# Substitutions in an antibody Fv against a flagellar biosynthesis protein

The target is a TIGR02530 family flagellar biosynthesis protein from Pseudalkalibacillus.

Target sequence: MQRIYQSPITSSIQPNSKVVASNKRDTSTFKDYLHGQVKELKVSKHAGTRLAERNINIDQPTWDRISIKLSEANDKGIKDSLVLVGEAALVVNTDNNTVITAMNRKEASDHIFSNINGAIVLN

Starting Fv, with heavy (HC) and light (LC) chains each numbered sequentially: VH: QVQLVQSGAEVKKPGSSVKVSCKASGYTSSVNPLHWVRQAPGQGLEWIGYISQIDGDTEYNQNFKDKATITADESTNTAYMELSSLRSEDTAFYFCARFDNTGAYWGQGTTVTVSS VL: DIQLTQSPSSLSASVGDRVTMSCKSSQSVYSSYTNEHLLAWYQQKPGKAPKLLIYWADKLQSGVPSRFSGSGSGTDFTLTISSLQPEDIATYYCHQTKKLATFGGGTKLEIK

A model of the two together, with the target as the first chain:
Amino acid sequence: MQRIYQSPITSSIQPNSKVVASNKRDTSTFKDYLHGQVKELKVSKHAGTRLAERNINIDQPTWDRISIKLSEANDKGIKDSLVLVGEAALVVNTDNNTVITAMNRKEASDHIFSNINGAIVLN
Amino acid sequence: QVQLVQSGAEVKKPGSSVKVSCKASGYTSSVNPLHWVRQAPGQGLEWIGYISQIDGDTEYNQNFKDKATITADESTNTAYMELSSLRSEDTAFYFCARFDNTGAYWGQGTTVTVSS
Amino acid sequence: DIQLTQSPSSLSASVGDRVTMSCKSSQSVYSSYTNEHLLAWYQQKPGKAPKLLIYWADKLQSGVPSRFSGSGSGTDFTLTISSLQPEDIATYYCHQTKKLATFGGGTKLEIK
């Protein structure tokens, strides 16, 4: 069941959605992820190449946290997300759970993102 | 380049606590977690836990969840590990570390000695 | 959660020998984020922090001599030194970061 952080930035409003801000030490969603109950996020070859070219280093536990946030967003009806994390901007399709592309935050600042119905900001 | 600088050696009595610091310098905007690792004298490396940089949550080796408390101060780029109820078995080197995919960064280590 | 079992616990060999050591994981360390196995090999000399040799099971870290190599399939991983040098005296650890983090028990390498 939902025990998630609410992204402070979204481009969509869901009926019956509430802004949920939760800082839980023992979230069942993370434990579910560790037991393989939450679908694992994938990084496309294109996105992986762009991350490498930009020296953007996101390790396994950071990806795991991003994946949990995306699962929470998908439960609220967010399908295509912009994820801002450190110096990275990621475009994610949550239906196939895949990072489609990536860029550094500087590149993203003047970029127009179409077909995005939500945003997740992680610092 | 990330450099991890740890606080100095500690000598403590059984039953007390100790807090070890790990300050990151250089490029400090990494979103990857900071880990703590123990190495008892003459023994192998033992992972203690980490603190996530993106949400501040912690994860622990089950063997340490009642022993260690990991925190961070974002304003100073410093992480801390507190060991409670010290016993002689807690005598060890303690490292902070960052395990990036294609690199690893280790602090210099902090000796904690627990003796009467 | 994921245990790493290294063997042998110690190993003695001569300069120039080909040396292998093993790491077995209790479950998969494969990552869909990188499409790699999150298994690393470290070298540690007494009184020093560990040094990364191999990442993603078989990728040589920059600055590490090419005599070091890693391989693996499924849950079985191997570190190989093709021609042992005197400076390779150390303890070698495998490390996984797929689920939290775990180190193997180490293989101590000595020169005859």

All structures and binding effects described here are computed predictions, not measurements.

## Candidate 1: HC N32R

With HC N32R, predicted affinity falls sharply. The CDR-H1 asparagine hydrogen-bonds to target T62 and the backbone of target N57 and D59, while resting against I58 and D59. Arginine is probably too long for this close fit, although the candidate cannot be placed reliably on the target. The starting design remains the parent, the best design so far.

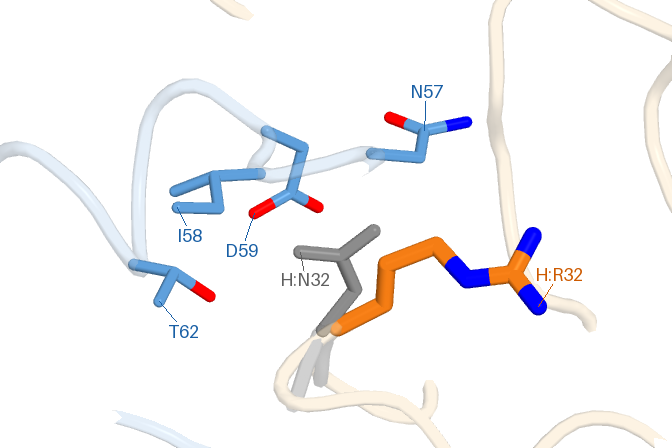
HC N32R overlaid on the parent's pose, with the old side chain gray, the new one orange, and target N57, I58, D59 and T62 blue. Only one of the repeated predictions is pictured each time, with dashes for its possible hydrogen bonds; a bond that most other predictions lack is treated as absent in the text.

## Candidate 2: LC S31N

LC S31N gives a much poorer predicted binder and is dropped. The serine, in CDR-L1, hydrogen-bonds to target Q60. Asparagine can also form hydrogen bonds, but its larger amide may not suit the spacing. Its own contacts are unknown because the modelled complex is uncertain.

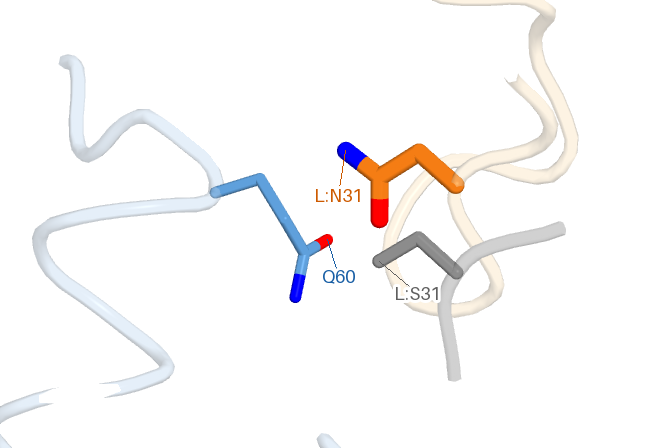
LC S31N beside target Q60.

## Candidate 3: HC D55Y

HC D55Y is predicted to be damaging, so the aspartate stays. This CDR-H2 residue forms a salt bridge with target R65, which neutral tyrosine cannot do. Lost charge pairing is a plausible cause, though there is no dependable pose to check it against.

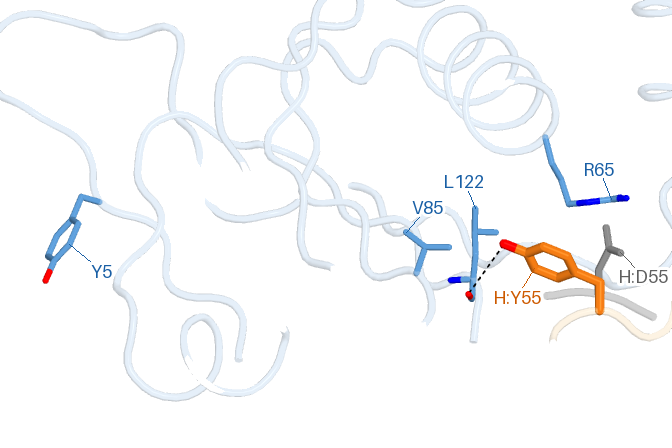
HC D55Y with target Y5, R65, V85 and L122.

## Candidate 4: HC N32V

Predicted affinity falls steeply with HC N32V, and the parent stands. The binding geometry is unresolved, but valine has no side-chain group to replace the hydrogen bonds to target N57, D59 and T62. Since a small nonpolar residue and a long charged one both fare badly, the site appears to need compactness and polarity together.

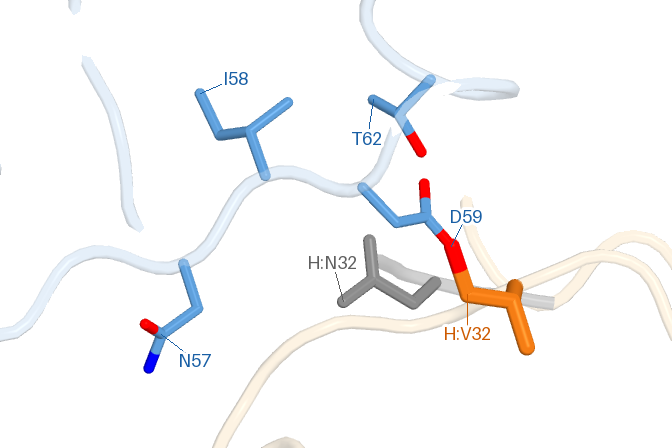
HC N32V near target N57, I58, D59 and T62.

## Candidate 5: HC N101H

HC N101H is predicted to be tolerated, with no clear gain, and is not adopted. In CDR-H3, the asparagine hydrogen-bonds through its backbone to target N57, bonds to the backbone of target I58 and lies against D59. Histidine instead concentrates its packing and hydrogen bonding on target N57. The Fv shifts and HC P33 meets target D59, which may offset the lost contacts.

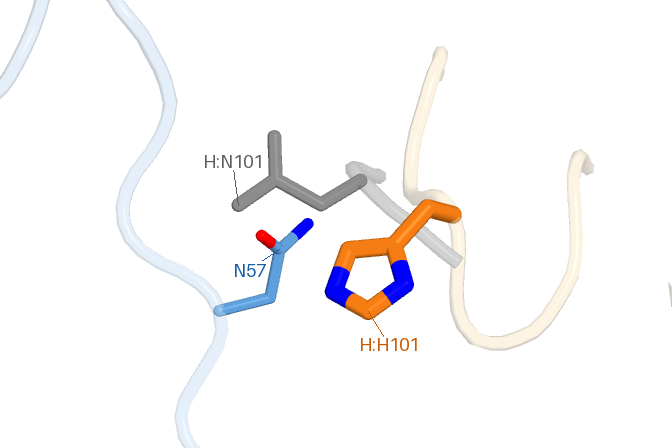
HC N101H and target N57, with the parent overlaid on the new pose.

## Candidate 6: LC K99F

LC K99F yields a better predicted binder. The CDR-L3 lysine only grazes target H35, whereas phenylalanine settles against target F30. The gain plausibly comes from exchanging a little-used charge for a ring that covers hydrophobic surface. This candidate becomes the parent.

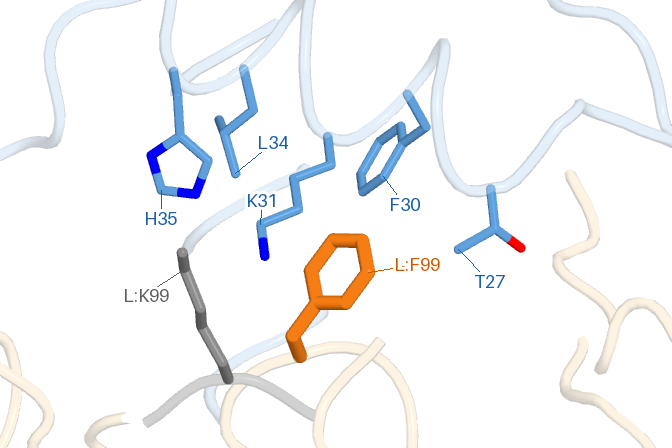
LC K99F with target T27, F30, K31, L34 and H35.

## Candidate 7: HC N101Y

HC N101Y is predicted to be severely damaging and is discarded. In the parent, the asparagine hydrogen-bonds to the backbone of target I58 and contacts D59. The tyrosine candidate has no trustworthy placement. Histidine was tolerated in the earlier parent, so tyrosine's greater bulk is a likelier problem than the mere presence of a ring.

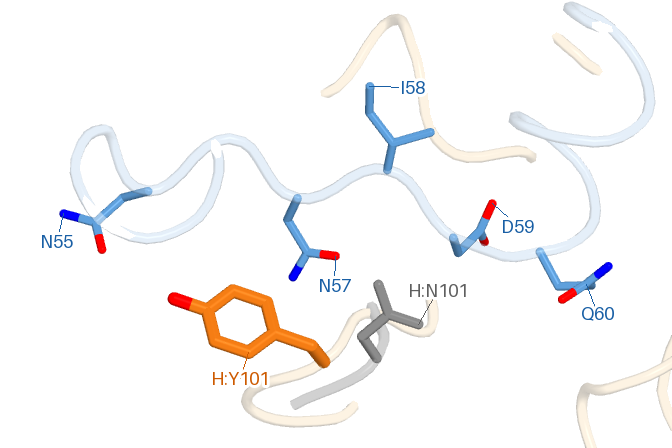
HC N101Y overlaid on the parent's pose, with target N55, N57, I58, D59 and Q60.

## Candidate 8: HC F99R

Predicted affinity falls with HC F99R, so phenylalanine is retained. This CDR-H3 residue only brushes target D59, and arginine finds no lasting partner. However, HC N32 and HC N101 both lose their contacts with target I58. The phenylalanine may therefore act indirectly, supporting the loops that do touch the target.

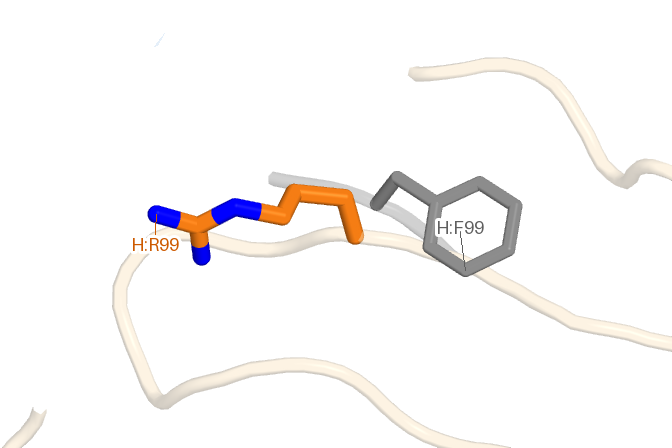
HC F99R, with no target residue near enough to draw.

## Candidate 9: LC S32R

LC S32R makes a poorer predicted binder and is set aside. The CDR-L1 serine hydrogen-bonds to target E40, while arginine lies against that glutamate without forming a salt bridge. The Fv also moves, losing the packing of HC V31, N32 and I54 against target T62, I58 and R65, respectively. Accommodating the long side chain seems to cost more than the opposite charges offer.

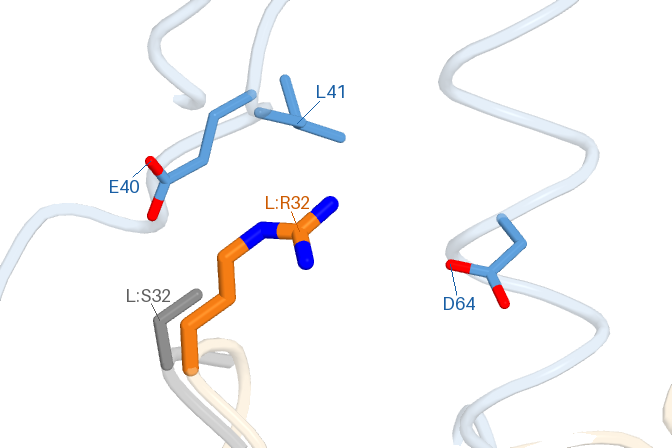
LC S32R near target E40, L41 and D64.

## Candidate 10: HC D100N

With HC D100N, predicted affinity falls a long way, and the parent is unchanged. The CDR-H3 aspartate rests against target N57, and the candidate's pose is uncertain. Asparagine is nearly the same shape, so charge or hydrogen-bonding pattern may matter, but the parent's contact does not explain so large an effect.

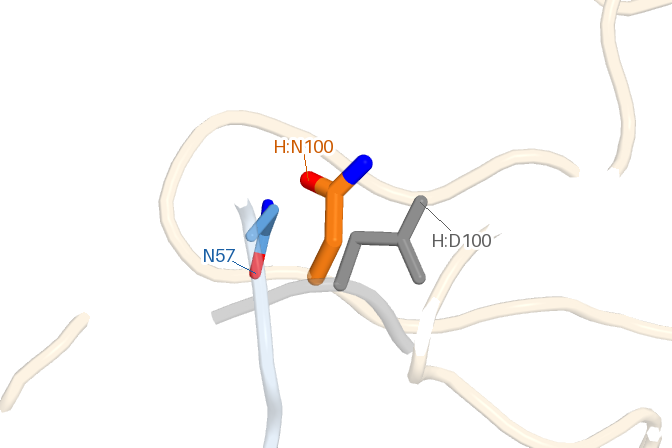
HC D100N overlaid on the parent's pose beside target N57.

## Candidate 11: LC Y33L

LC Y33L is predicted to be damaging and is not kept. The CDR-L1 tyrosine sits among target E40, L41, Q60 and W63 and hydrogen-bonds to S67. Leucine keeps target L41 and W63 and reaches K42 and V43, but gives up the rest. This mixed surface appears to prefer a broad ring with a polar tip over a purely hydrophobic side chain.

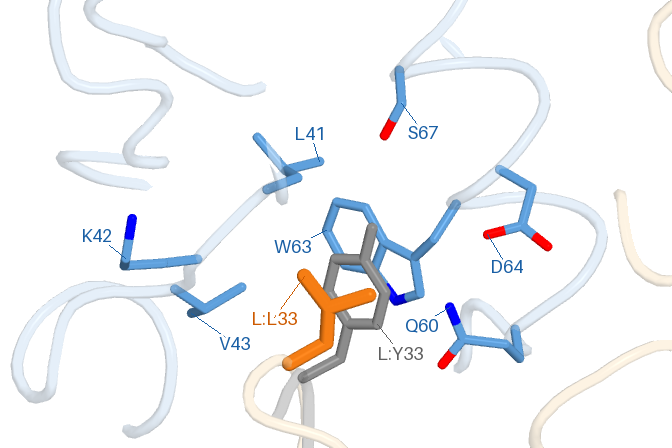
LC Y33L among target L41, K42, V43, Q60, W63, D64 and S67.

## Candidate 12: HC D57Y

Predicted affinity rises sharply with HC D57Y. The CDR-H2 aspartate forms salt bridges with target R25 and R65, whereas tyrosine lies against target T27, F30 and R65. Elsewhere, HC I54 gains contact with target V85 and a backbone-to-backbone hydrogen bond with target N123, and LC Y33 hydrogen-bonds to the target's own Y33.

Exposed salt bridges compete with water, so a ring covering the arginine and its neighbours may be worth more here than charge pairing. HC D57Y joins LC K99F in the parent.

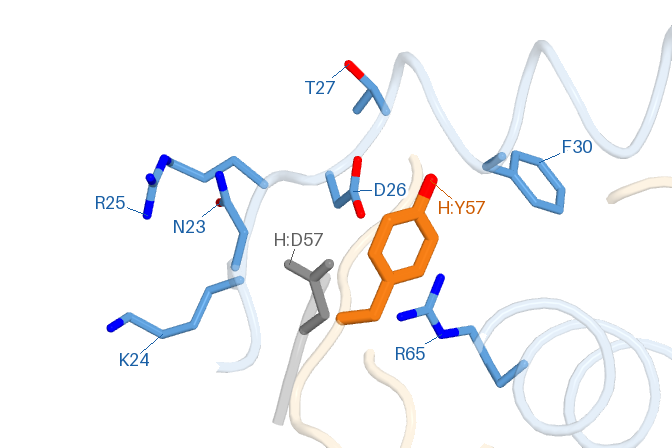
HC D57Y with nearby target residues including R25, T27, F30 and R65.

## Candidate 13: LC S31Q

The LC S31Q candidate is a poorer predicted binder, so serine stays. Glutamine preserves the hydrogen bond to target Q60, but nearby LC Y33 rearranges. It gains contacts with target G48 and W63 while losing its packing against E40 and its hydrogen bonds to target Y33 and the L41 backbone. Together with LC S31N, this suggests that small size matters at this position.

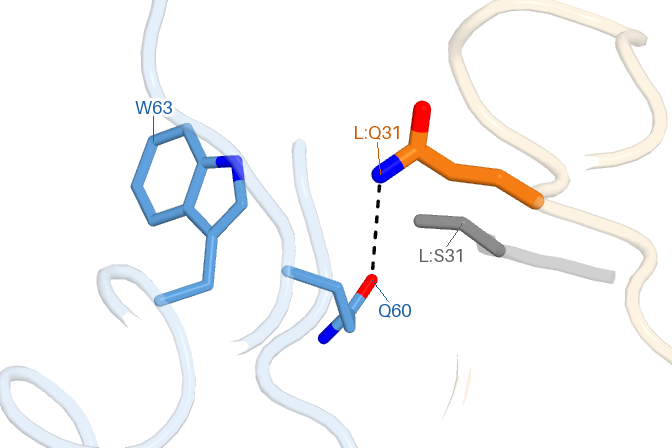
LC S31Q beside target Q60 and W63.

## Candidate 14: HC I54Y

HC I54Y is predicted to be highly damaging and is rejected. The CDR-H2 isoleucine nestles among target T62, R65, V85 and L122, with its backbone bonded to that of N123. Tyrosine touches only target N123, and the Fv shifts. HC D55 loses packing against target K69 and HC E74 loses its hydrogen bond to target N123, although LC Y33 gains contacts with target W63 and D64. The ring probably cannot fit where the branched side chain does.

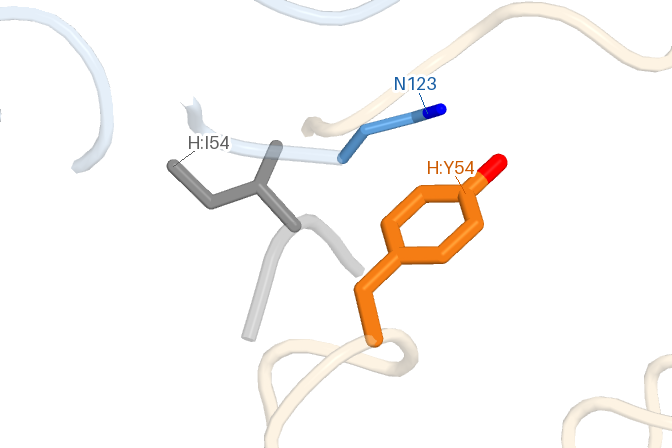
HC I54Y and target N123, with the parent overlaid on the new pose.

## Candidate 15: HC P33A

HC P33A is predicted to be advantageous. Like proline, alanine at this CDR-H1 position contacts target P61, but it also makes a backbone hydrogen bond to target D59. Proline has no backbone NH, so supplying that donor is a likely source of the gain.

New hydrogen bonds also link HC T102 to target N57, LC S32 to the target L41 backbone, and LC Y33 to target D64. In exchange, HC N32 loses its bond to target T62, and HC I54 lets go of target V85 and N123. HC P33A is carried into the parent.

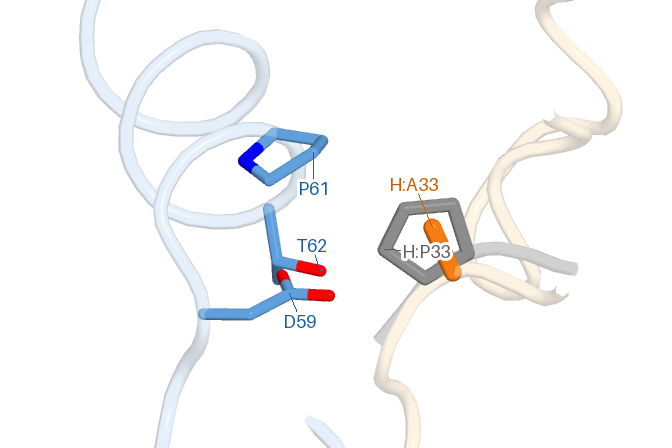
HC P33A with target D59, P61 and T62.

## Candidate 16: HC D55E

Predicted affinity holds about level with HC D55E, and the parent keeps aspartate. Either acid forms salt bridges with target R65 and K69. As the pose adjusts, HC V31 meets target G86 and HC Y57 meets target F30, while HC I54 leaves target T62. Set beside HC D55Y, this suggests that negative charge matters more than exact length.

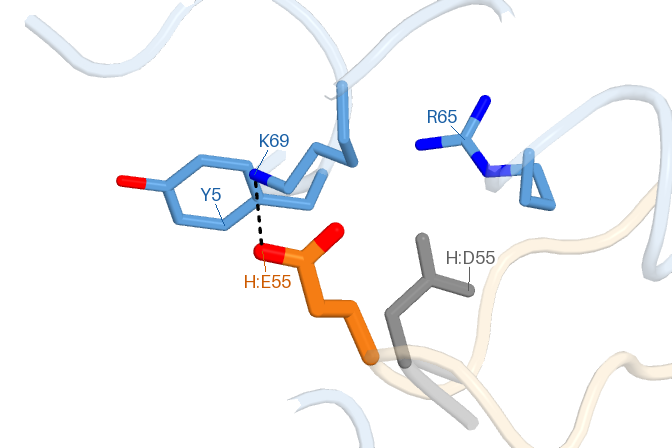
HC D55E with target Y5, R65 and K69, the parent overlaid on the new pose.

## Candidate 17: LC S32G

LC S32G is predicted to be tolerated, leaving the parent in place. Serine hydrogen-bonds to target E40 and the L41 backbone, whereas glycine only skims target E40 and V43. LC Y33 gains contact with target V43, which may compensate, or the serine's bonds may contribute little. Compared with LC S32R, removing bulk seems easier to accommodate than adding it.

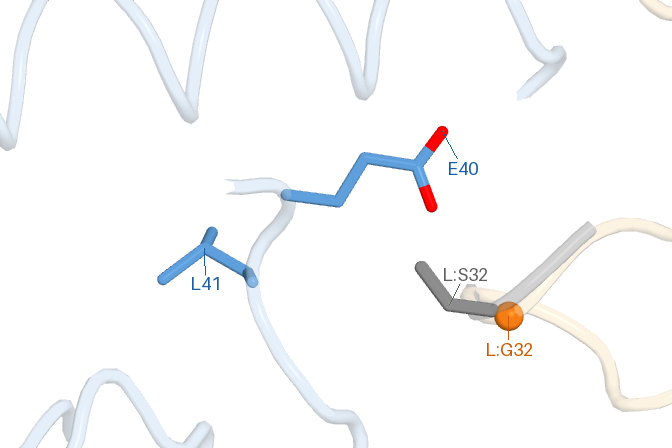
LC S32G beside target E40 and L41.

## The resulting design: HC P33A/D57Y with LC K99F

The best design overall is candidate 15, which combines HC P33A/D57Y with LC K99F. It is a far better predicted binder than the starting Fv, and its interface is modelled with confidence.

Final sequence: VH: QVQLVQSGAEVKKPGSSVKVSCKASGYTSSVNALHWVRQAPGQGLEWIGYISQIDGYTEYNQNFKDKATITADESTNTAYMELSSLRSEDTAFYFCARFDNTGAYWGQGTTVTVSS VL: DIQLTQSPSSLSASVGDRVTMSCKSSQSVYSSYTNEHLLAWYQQKPGKAPKLLIYWADKLQSGVPSRFSGSGSGTDFTLTISSLQPEDIATYYCHQTKFLATFGGGTKLEIK

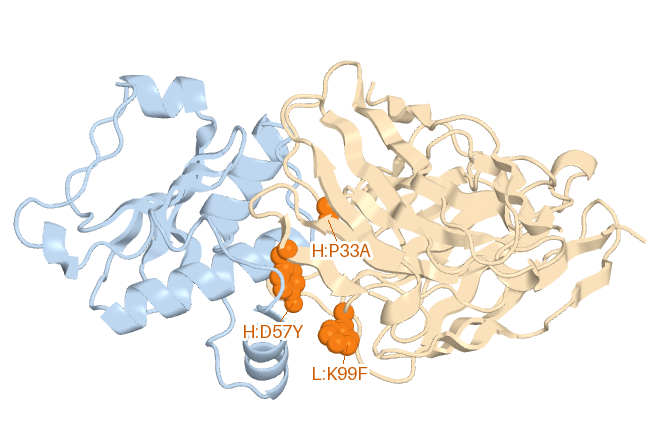
The whole final complex, with the target pale blue, the Fv pale orange and the side chains that differ from the start as orange spheres.

## What this target wants from a binder

The modelled interface centres on target N57 through K69, a loop leading into a helix. Along the loop, the predictions favor compact residues that form hydrogen bonds: asparagine at HC 32, alanine with its free backbone NH at HC 33, and asparagine at HC 101, where histidine is tolerated in the starting design. They also favor keeping HC F99 and D100, despite their limited direct contact.

Around target R65, the preferred combination is a branched hydrophobic isoleucine at HC 54, either acid at HC 55 and tyrosine at HC 57. Phenylalanine is favored over lysine at LC 99, although its contact with target F30 is not a clear feature of the final model. Near target E40, L41, Q60 and W63, the predictions favor serine at LC 31, serine or glycine at LC 32, and tyrosine at LC 33 for both packing and hydrogen bonding.

The predictions disfavor extra bulk at LC 31, LC 32 and HC 54, tyrosine at HC 101, arginine or valine at HC 32, arginine at HC 99 and leucine at LC 33. Acidic residues need judging one site at a time: the predictions favor keeping the charge at HC 55 and HC 100, but trading it for an aromatic ring at HC 57.